Researcher: The target is the IrrE N-terminal-like domain-containing protein from Eubacteriales.

Target sequence: MTTVNILGTEYKVIREPFADADTDGYCDYTSREIRIRDDNVNEVGDFDELMRKQLRHEIIHAFLAESGLQANFEHYKQFGHEETIIDWIAIQFPKMIKAFQSVNAI

Starting binder: SSSREEIKEELQEFFKEVFGDQFSDPDDVKALIALLEFLVEDFGMDEEQLFKFFKALAKHAGDPNPNEEAIRNILSLLFS

Computed backbone of the complex, before any changes:
Amino acid sequence: MTTVNILGTEYKVIREPFADADTDGYCDYTSREIRIRDDNVNEVGDFDELMRKQLRHEIIHAFLAESGLQANFEHYKQFGHEETIIDWIAIQFPKMIKAFQSVNAI
Amino acid sequence: SSSREEIKEELQEFFKEVFGDQFSDPDDVKALIALLEFLVEDFGMDEEQLFKFFKALAKHAGDPNPNEEAIRNILSLLFS
């Protein structure tokens, strides 16, 4: 079982076939799961790199959820004021690097 | 395309200036590229918002007055 630590919360990373050919991954912050497609049904040339990109994308969503900004979006349809979001991302960047490395998303 | 390699080189120079040896690993540059892709594709940031992001990144790393011309060169390559 592979896990990634997102601001102190453990998320499971699950690789599996997807029935929907148009979906490559998703983050479910309520169950603390990240799911990434592992079947190359669309015959992508560099499928491993595409899935690494997808995993990085879902990890960033998990950071938004665990930092509380997803909850802010649910209340106000915005993650926060523009300057706050920019500073938030800049502050979290070193932690995002470590999260990516821990699950070989880079 | 050679433009991706030019972007990588400019980002490496920026990392050296701002973070010094602490973030000189090639994986750090790849992570920044991944974050920039997310900011453009998912957050829809434009060039001025990314300029603010690079300044915030440098400020947080302890360099409140980064080389703005270098940042503008990176952005020119990204949005060309």
């Amino acid at each position: 079982m592979t896990t990634v630590n997102i601001l102190g919360t453990e998320y499971k990373v699950i690789r599996e076939p997807f029935a929907d050919a148009d979906t490559d991954g998703y983050c479910d912050y309520t169950s603390r799961e990240i799911r990434i497609r592992d079947d190359n049904v669309n015959e992508v040339g560099d499928f491993d790199e595409l899935m690494r990109k997808q995993l990085r994308h879902e990890i960033i969503h998990a950071f938004l959820a665990e930092s509380g900004l997803q909850a802010n979006f649910e209340h106000y349809k915005q993650f926060g004021h523009e300057e706050t979001i920019i500073d938030w991302i800049a502050i979290q960047f070193p932690k995002m690097i470590k999260a990516f490395q821990s699950v070989n998303a880079i | 395309s050679s433009s991706r390699e030019e972007i990588k080189e400019e980002l490496q120079e920026f990392f050296k200036e701002v973070f010094g040896d602490q973030f000189s690993d090639p994986d750090d540059v790849k992570a920044l590229i991944a974050l920039l892709e997310f900011l453009v594709e998912d957050f829809g940031m434009d060039e001025e918002q990314l300029f603010k992001f690079f300044k915030a990144l440098a400020k947080h790393a302890g360099d409140p007055n980064p080389n703005e011309e270098a940042i503008r060169n990176i952005l020119s390559l990204l949005f060309s």

Modeller: All structures and outcomes here are computed predictions, and none has been confirmed by experiment.

Researcher: What does E10A do in the binder's first helix?

Modeller: Predicted affinity stays about the same. Neither the glutamate nor the alanine makes a lasting contact with the target, so the lost charge seems to matter little. The starting design remains the baseline, the best design so far.

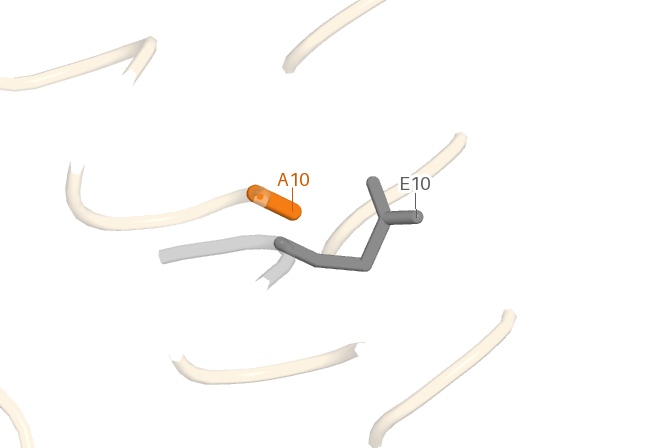
E10A, with no target residue near enough to draw; in close-ups the old side chain is gray, the new one orange and target residues blue. In every panel, a dashed line is a polar contact in that particular model; a bond that most other predictions lack is treated as absent in the text.

Researcher: And A31L, in the second helix?

Modeller: That lowers predicted affinity. The alanine nestles against the target's F93, I97 and F100, whereas the leucine mutant has no reliable placement on the target. A hydrophobic patch might seem to invite a larger side chain, but this one may have room for little beyond a methyl group. Alanine stays.

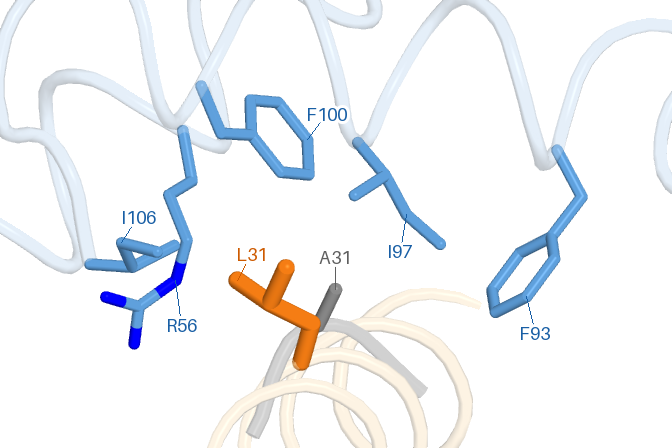
A31L with the target's R56, F93, I97, F100 and I106.

Researcher: How does F43M fare, further along that helix?

Modeller: Predicted affinity rises. The phenylalanine lies against the target's L64, F79, I85 and I89, and methionine keeps only F79 and I89. Extra contact therefore doesn't explain the gain, though a flexible hydrophobic chain may fit more comfortably than a rigid ring. F43M joins the baseline.

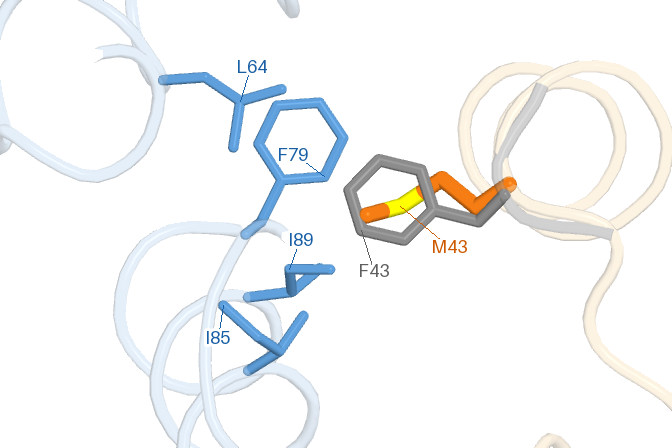
F43M with the target's L64, F79, I85 and I89.

Researcher: What about A56G in the third helix?

Modeller: It brings predicted affinity down, so the baseline stands. The alanine only grazes the target's I86, D87 and A90, and glycine just brushes A90, while the binder's M43 picks up the target's I85. With so little contact at stake, the cost may come from glycine's tendency to destabilize helices.

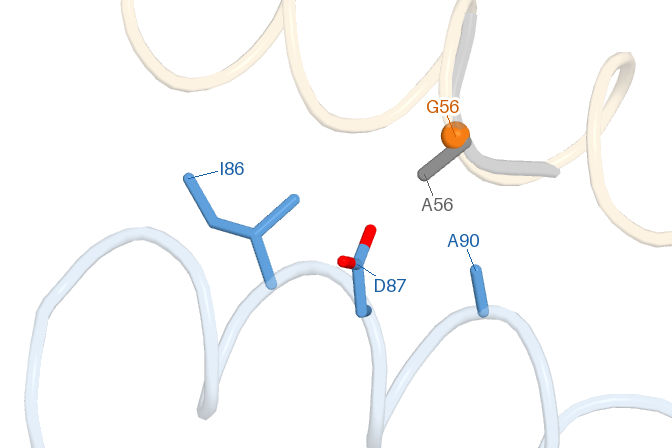
A56G with the target's I86, D87 and A90.

Researcher: Suppose position 31 takes isoleucine, A31I.

Modeller: Predicted affinity falls. Isoleucine keeps the target's I97 and F100 and reaches Q101 and I106, but loses F93. Elsewhere, the binder's Q49 gains a hydrogen bond to the target's E82. I infer that the added bulk shifts the helix on the hydrophobic patch, which the new contacts don't make up for. The swap is dropped.

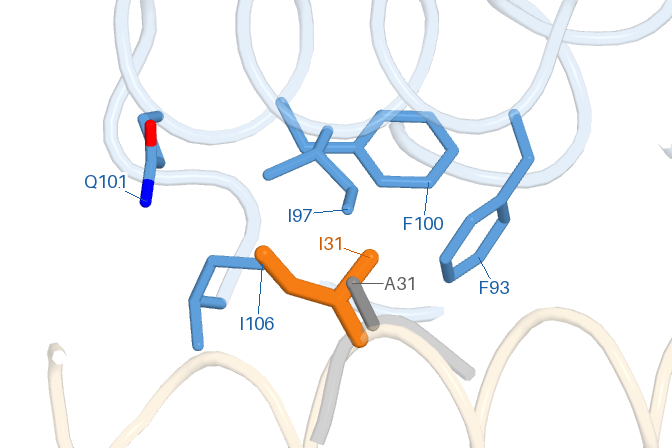
A31I with the target's F93, I97, F100, Q101 and I106.

Researcher: What does A31L do now that the baseline carries F43M?

Modeller: Here predicted affinity falls sharply. In place of alanine's fit against the target's F93, I97 and F100, there is again no trustworthy bound arrangement. The methionine at 43 doesn't appear to relieve any crowding at 31, and alanine is kept.

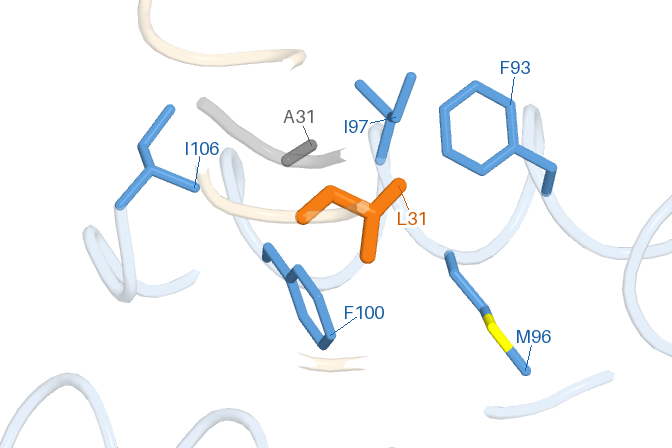
A31L with the target's F93, M96, I97, F100 and I106.

Researcher: And F38M, in the second helix?

Modeller: There is a large fall in predicted affinity. The binder's F38 rests on the target's H57, I60 and H61, and with methionine the complex can't be placed with confidence. A broad, flat ring probably suits those histidines and the isoleucine better than a narrow chain, so the exchange that helps at 43 doesn't transfer. F38 stays.

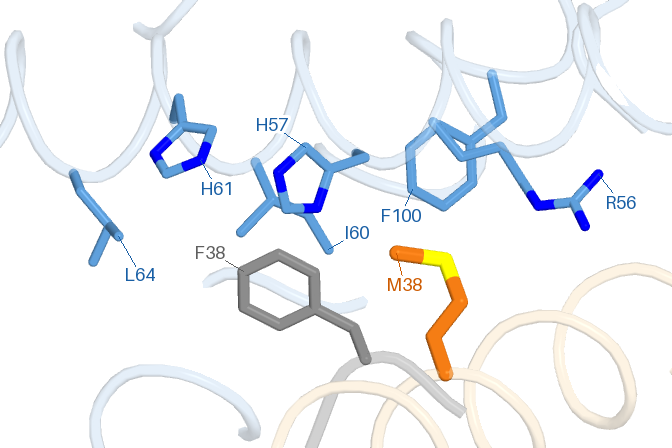
F38M with the target's R56, H57, I60, H61, L64 and F100.

Researcher: What happens with A34S, one turn earlier?

Modeller: Predicted affinity goes up. Alanine simply leans on the target's R56, while serine keeps that contact and adds a hydrogen bond. The binder's E37 also gains a salt bridge to the target's K53, although binder K30 loses target I106 and binder A31 loses target I97. A small hydroxyl plausibly suits the arginine's polar end without crowding it. A34S is carried forward alongside F43M.

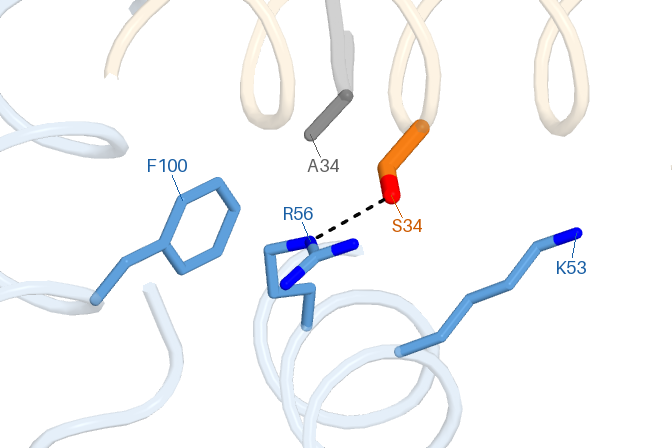
A34S with the target's K53, R56 and F100.

Researcher: Does F15L in the first helix change anything?

Modeller: It leaves predicted affinity roughly level. Phenylalanine presses on the target's F93 and I97, whereas leucine only skims F93. The binder's F23, D28 and F53 lose contacts with the target's K98, Q101 and I86 respectively, and binder D27 gains target I106. The contacts don't explain why so little is lost overall. The baseline keeps F15.

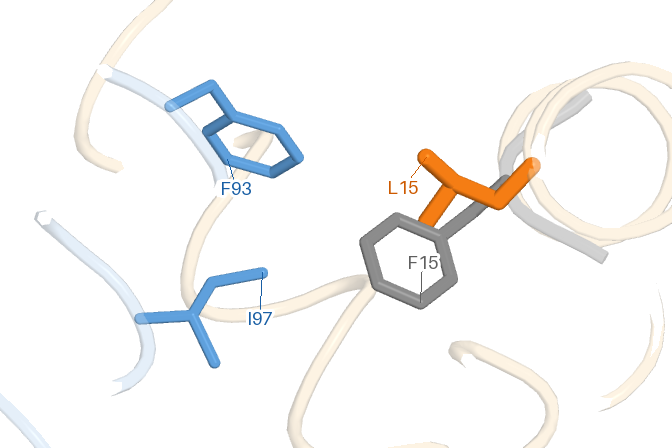
F15L with the target's F93 and I97.

Researcher: What about reversing a charge in the second helix with K30E?

Modeller: Predicted affinity hardly moves. Lysine forms a salt bridge with the target's E49. Glutamate pairs with the target's R56 instead, but also sits near the like charge of E49. With both signs on offer nearby, the effects seem to balance, and the lysine is retained.

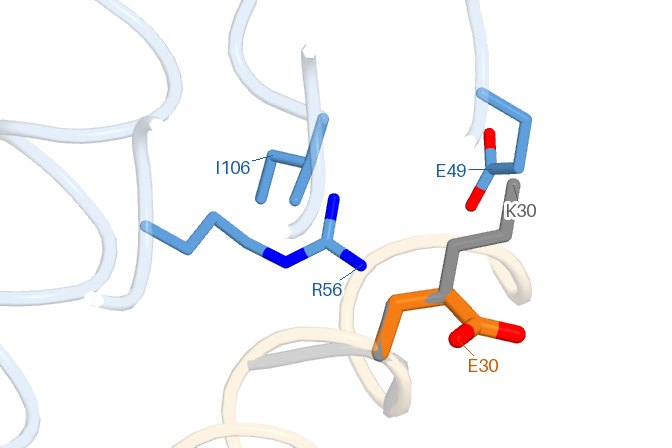
K30E with the target's E49, R56 and I106.

Researcher: How does L39M, also in the second helix, compare?

Modeller: This mutant raises predicted affinity. Leucine and methionine both rest on the target's I89, and the difference appears nearby, where the binder's M45 and Q49 now meet the target's I86. The unbranched chain may let the neighbouring loop and third helix settle closer. The baseline becomes F43M/A34S/L39M.

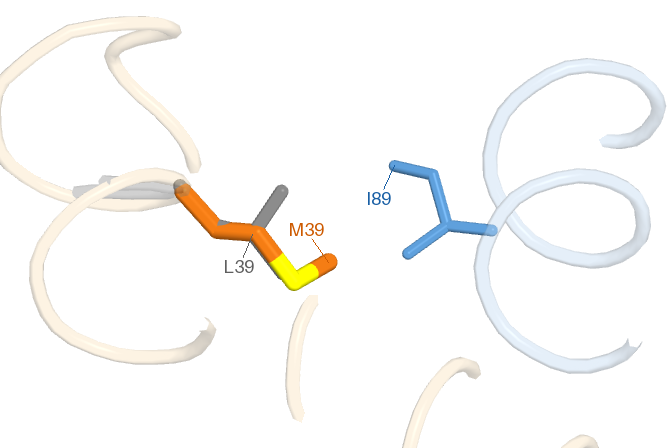
L39M with the target's I89.

Researcher: And L57V in the third helix?

Modeller: Predicted affinity drops. Leucine spans the target's A90 and F93, but the shorter valine reaches only A90. The binder's F15, F19 and F23 lose the target's I97, F93 and K98 respectively, and binder R4 comes near the like-charged target K53. Leucine's length seems to support a wider hydrophobic cluster, and it stays.

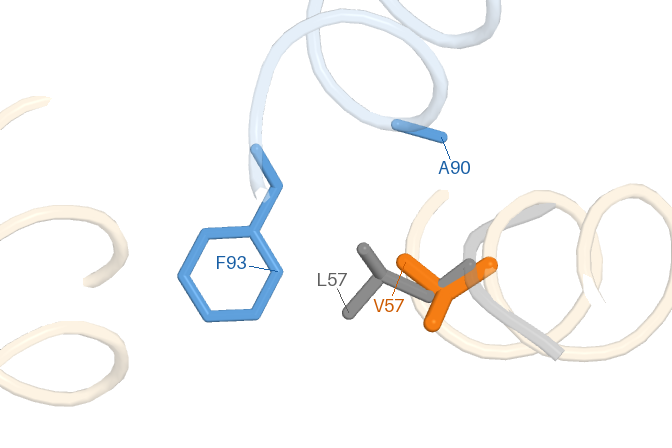
L57V with the target's A90 and F93.

Researcher: What does F19T do in the first helix?

Modeller: It reduces predicted affinity. The ring lies against the target's F93, while threonine has no persistent partner on the target. Binder F15 also loses target I97, F23 loses K98, and D28 loses its hydrogen bond to Q101. The binder's R4 nears the target's K53, and its D27 and K30 meet I106. That pattern suggests the binder shifts without the ring, so F19 is kept.

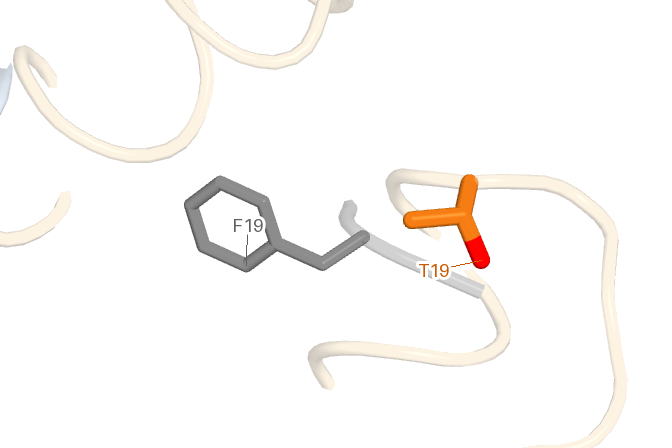
F19T, with the old binder laid onto the new pose and no target residue near enough to draw.

Researcher: And L35V, in the middle of the second helix?

Modeller: Predicted affinity climbs. Leucine touches the target's I60, I89, F93 and M96, and valine keeps just F93, so the contacts alone don't account for the gain. Perhaps leucine is a little crowded there, and a shorter hydrophobic side chain lets the helix sit more easily. L35V is added to the baseline.

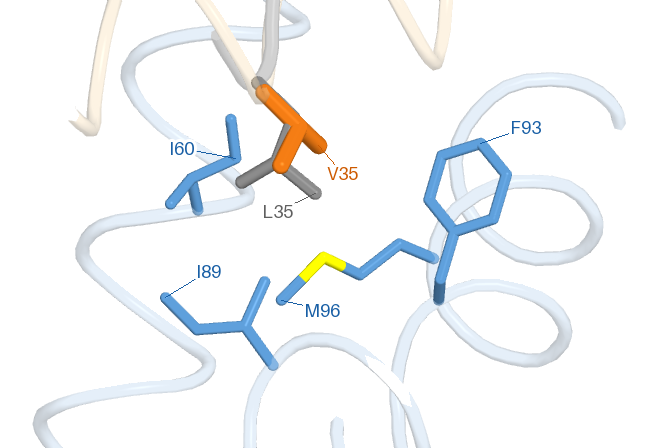
L35V with the target's I60, I89, F93 and M96.

Researcher: What about D28N, early in that helix?

Modeller: The result is a fall in predicted affinity. Aspartate hydrogen-bonds to the target's Q101, whereas asparagine makes only glancing contact with F93, I97 and Q101. Binder F15 loses target I97 and F23 loses P94 and I97, while D27 gains I106. The charged carboxylate is probably the better acceptor for glutamine's amide and may hold this edge in place. D28 stays.

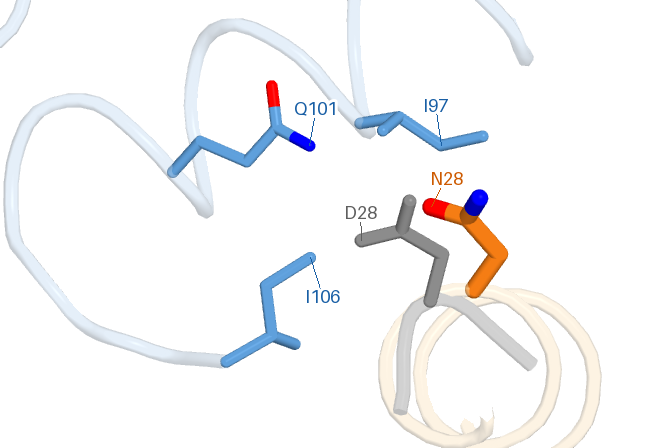
D28N with the target's I97, Q101 and I106.

Researcher: How does Q49R fare in the third helix?

Modeller: Predicted affinity is essentially unchanged. Both side chains lie against the target's E82 and I86, and arginine replaces glutamine's hydrogen bond to E82 with a salt bridge. Either long polar residue seems able to serve this acidic partner. The baseline keeps glutamine.

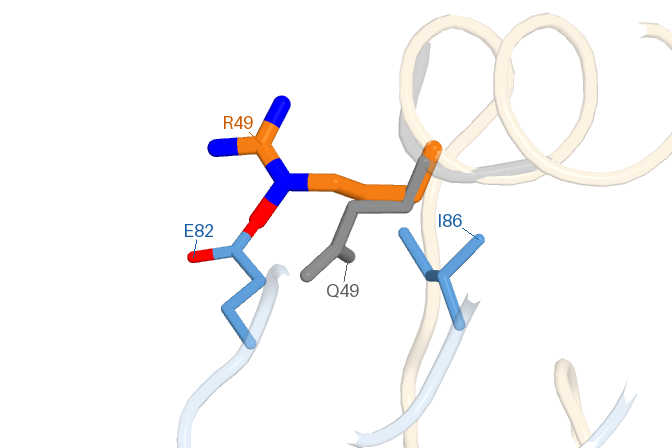
Q49R with the target's E82 and I86.

Researcher: And serine in the first helix, F19S?

Modeller: Predicted affinity declines. Serine gives up the ring's contact with the target's F93 and finds no stable replacement. As with threonine, the binder's F15, F23 and D28 lose the target's I97, K98 and Q101 respectively. Binder D27 gains target I106 and A56 gains D87, but small polar residues at 19 appear unable to support the cluster around the target's F93. The swap is set aside.

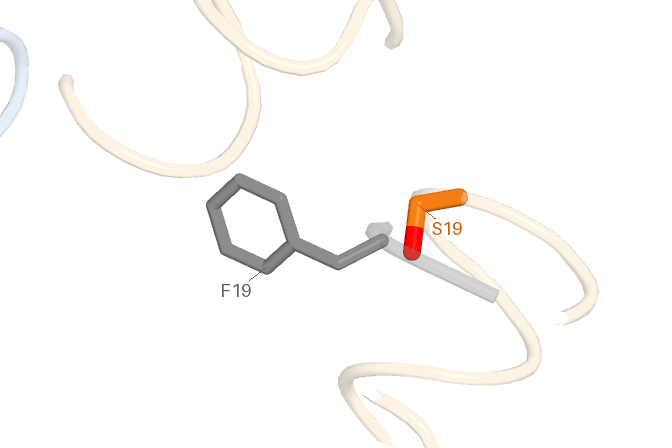
F19S, with the old binder laid onto the new pose and no target residue near enough to draw.

Researcher: What does A31T do in the second helix?

Modeller: Predicted affinity falls steeply, and alanine remains. Threonine touches the same target residues, F93, I97 and F100, but binder F15 loses target I97 and F23 loses P94 and K98, while D27 gains I106. Taken with leucine and isoleucine, this suggests that even modest extra bulk disturbs the fit. A hydroxyl among hydrophobic neighbours may add to the cost.

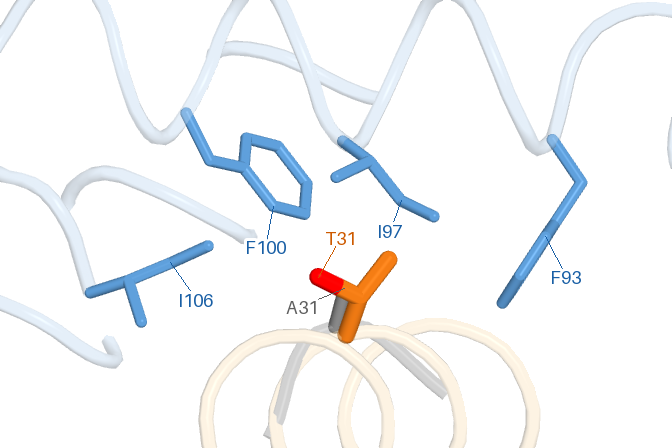
A31T with the target's F93, I97, F100 and I106.

Researcher: Which design comes out best overall?

Modeller: The one carrying A34S/L35V/L39M/F43M, all in the second helix. Its predicted affinity is far above that of the start, and its interface is modelled with confidence.

Final sequence: SSSREEIKEELQEFFKEVFGDQFSDPDDVKALISVLEFMVEDMGMDEEQLFKFFKALAKHAGDPNPNEEAIRNILSLLFS

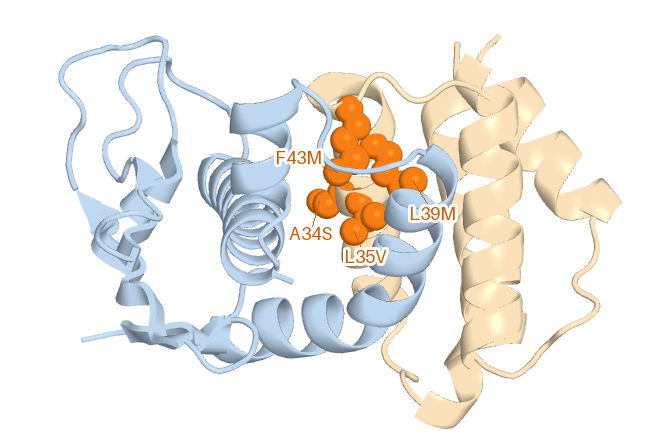
The final complex, with the target pale blue, the binder pale orange and side chains that differ from the start as orange spheres.

Researcher: So what does this target want from a binder?

Modeller: The predictions favor a closely fitted hydrophobic face. The target's F93 is its hub, surrounded by the binder's F15, F19, A31, L32, V35 and L57. Size matters by position: tiny at 31, compact at 35, leucine's reach at 57 and a large hydrophobic residue at 19, while 15 tolerates leucine. The binder's F38 is favored as a ring against the target's H57, I60 and H61, and flexible methionines at 39 and 43 suit the area around the target's I89.

Around that face, the predictions favor polar partners: the binder's S34 for the target's R56, and D28 for Q101. Binder position 49 takes glutamine or arginine beside the target's E82, and 30 accepts either charge. They disfavor enlarging binder residue 31, methionine at 38, small polar residues at 19, valine at 57, asparagine at 28 and glycine at 56. Fit appears to matter more than how many target residues a side chain touches.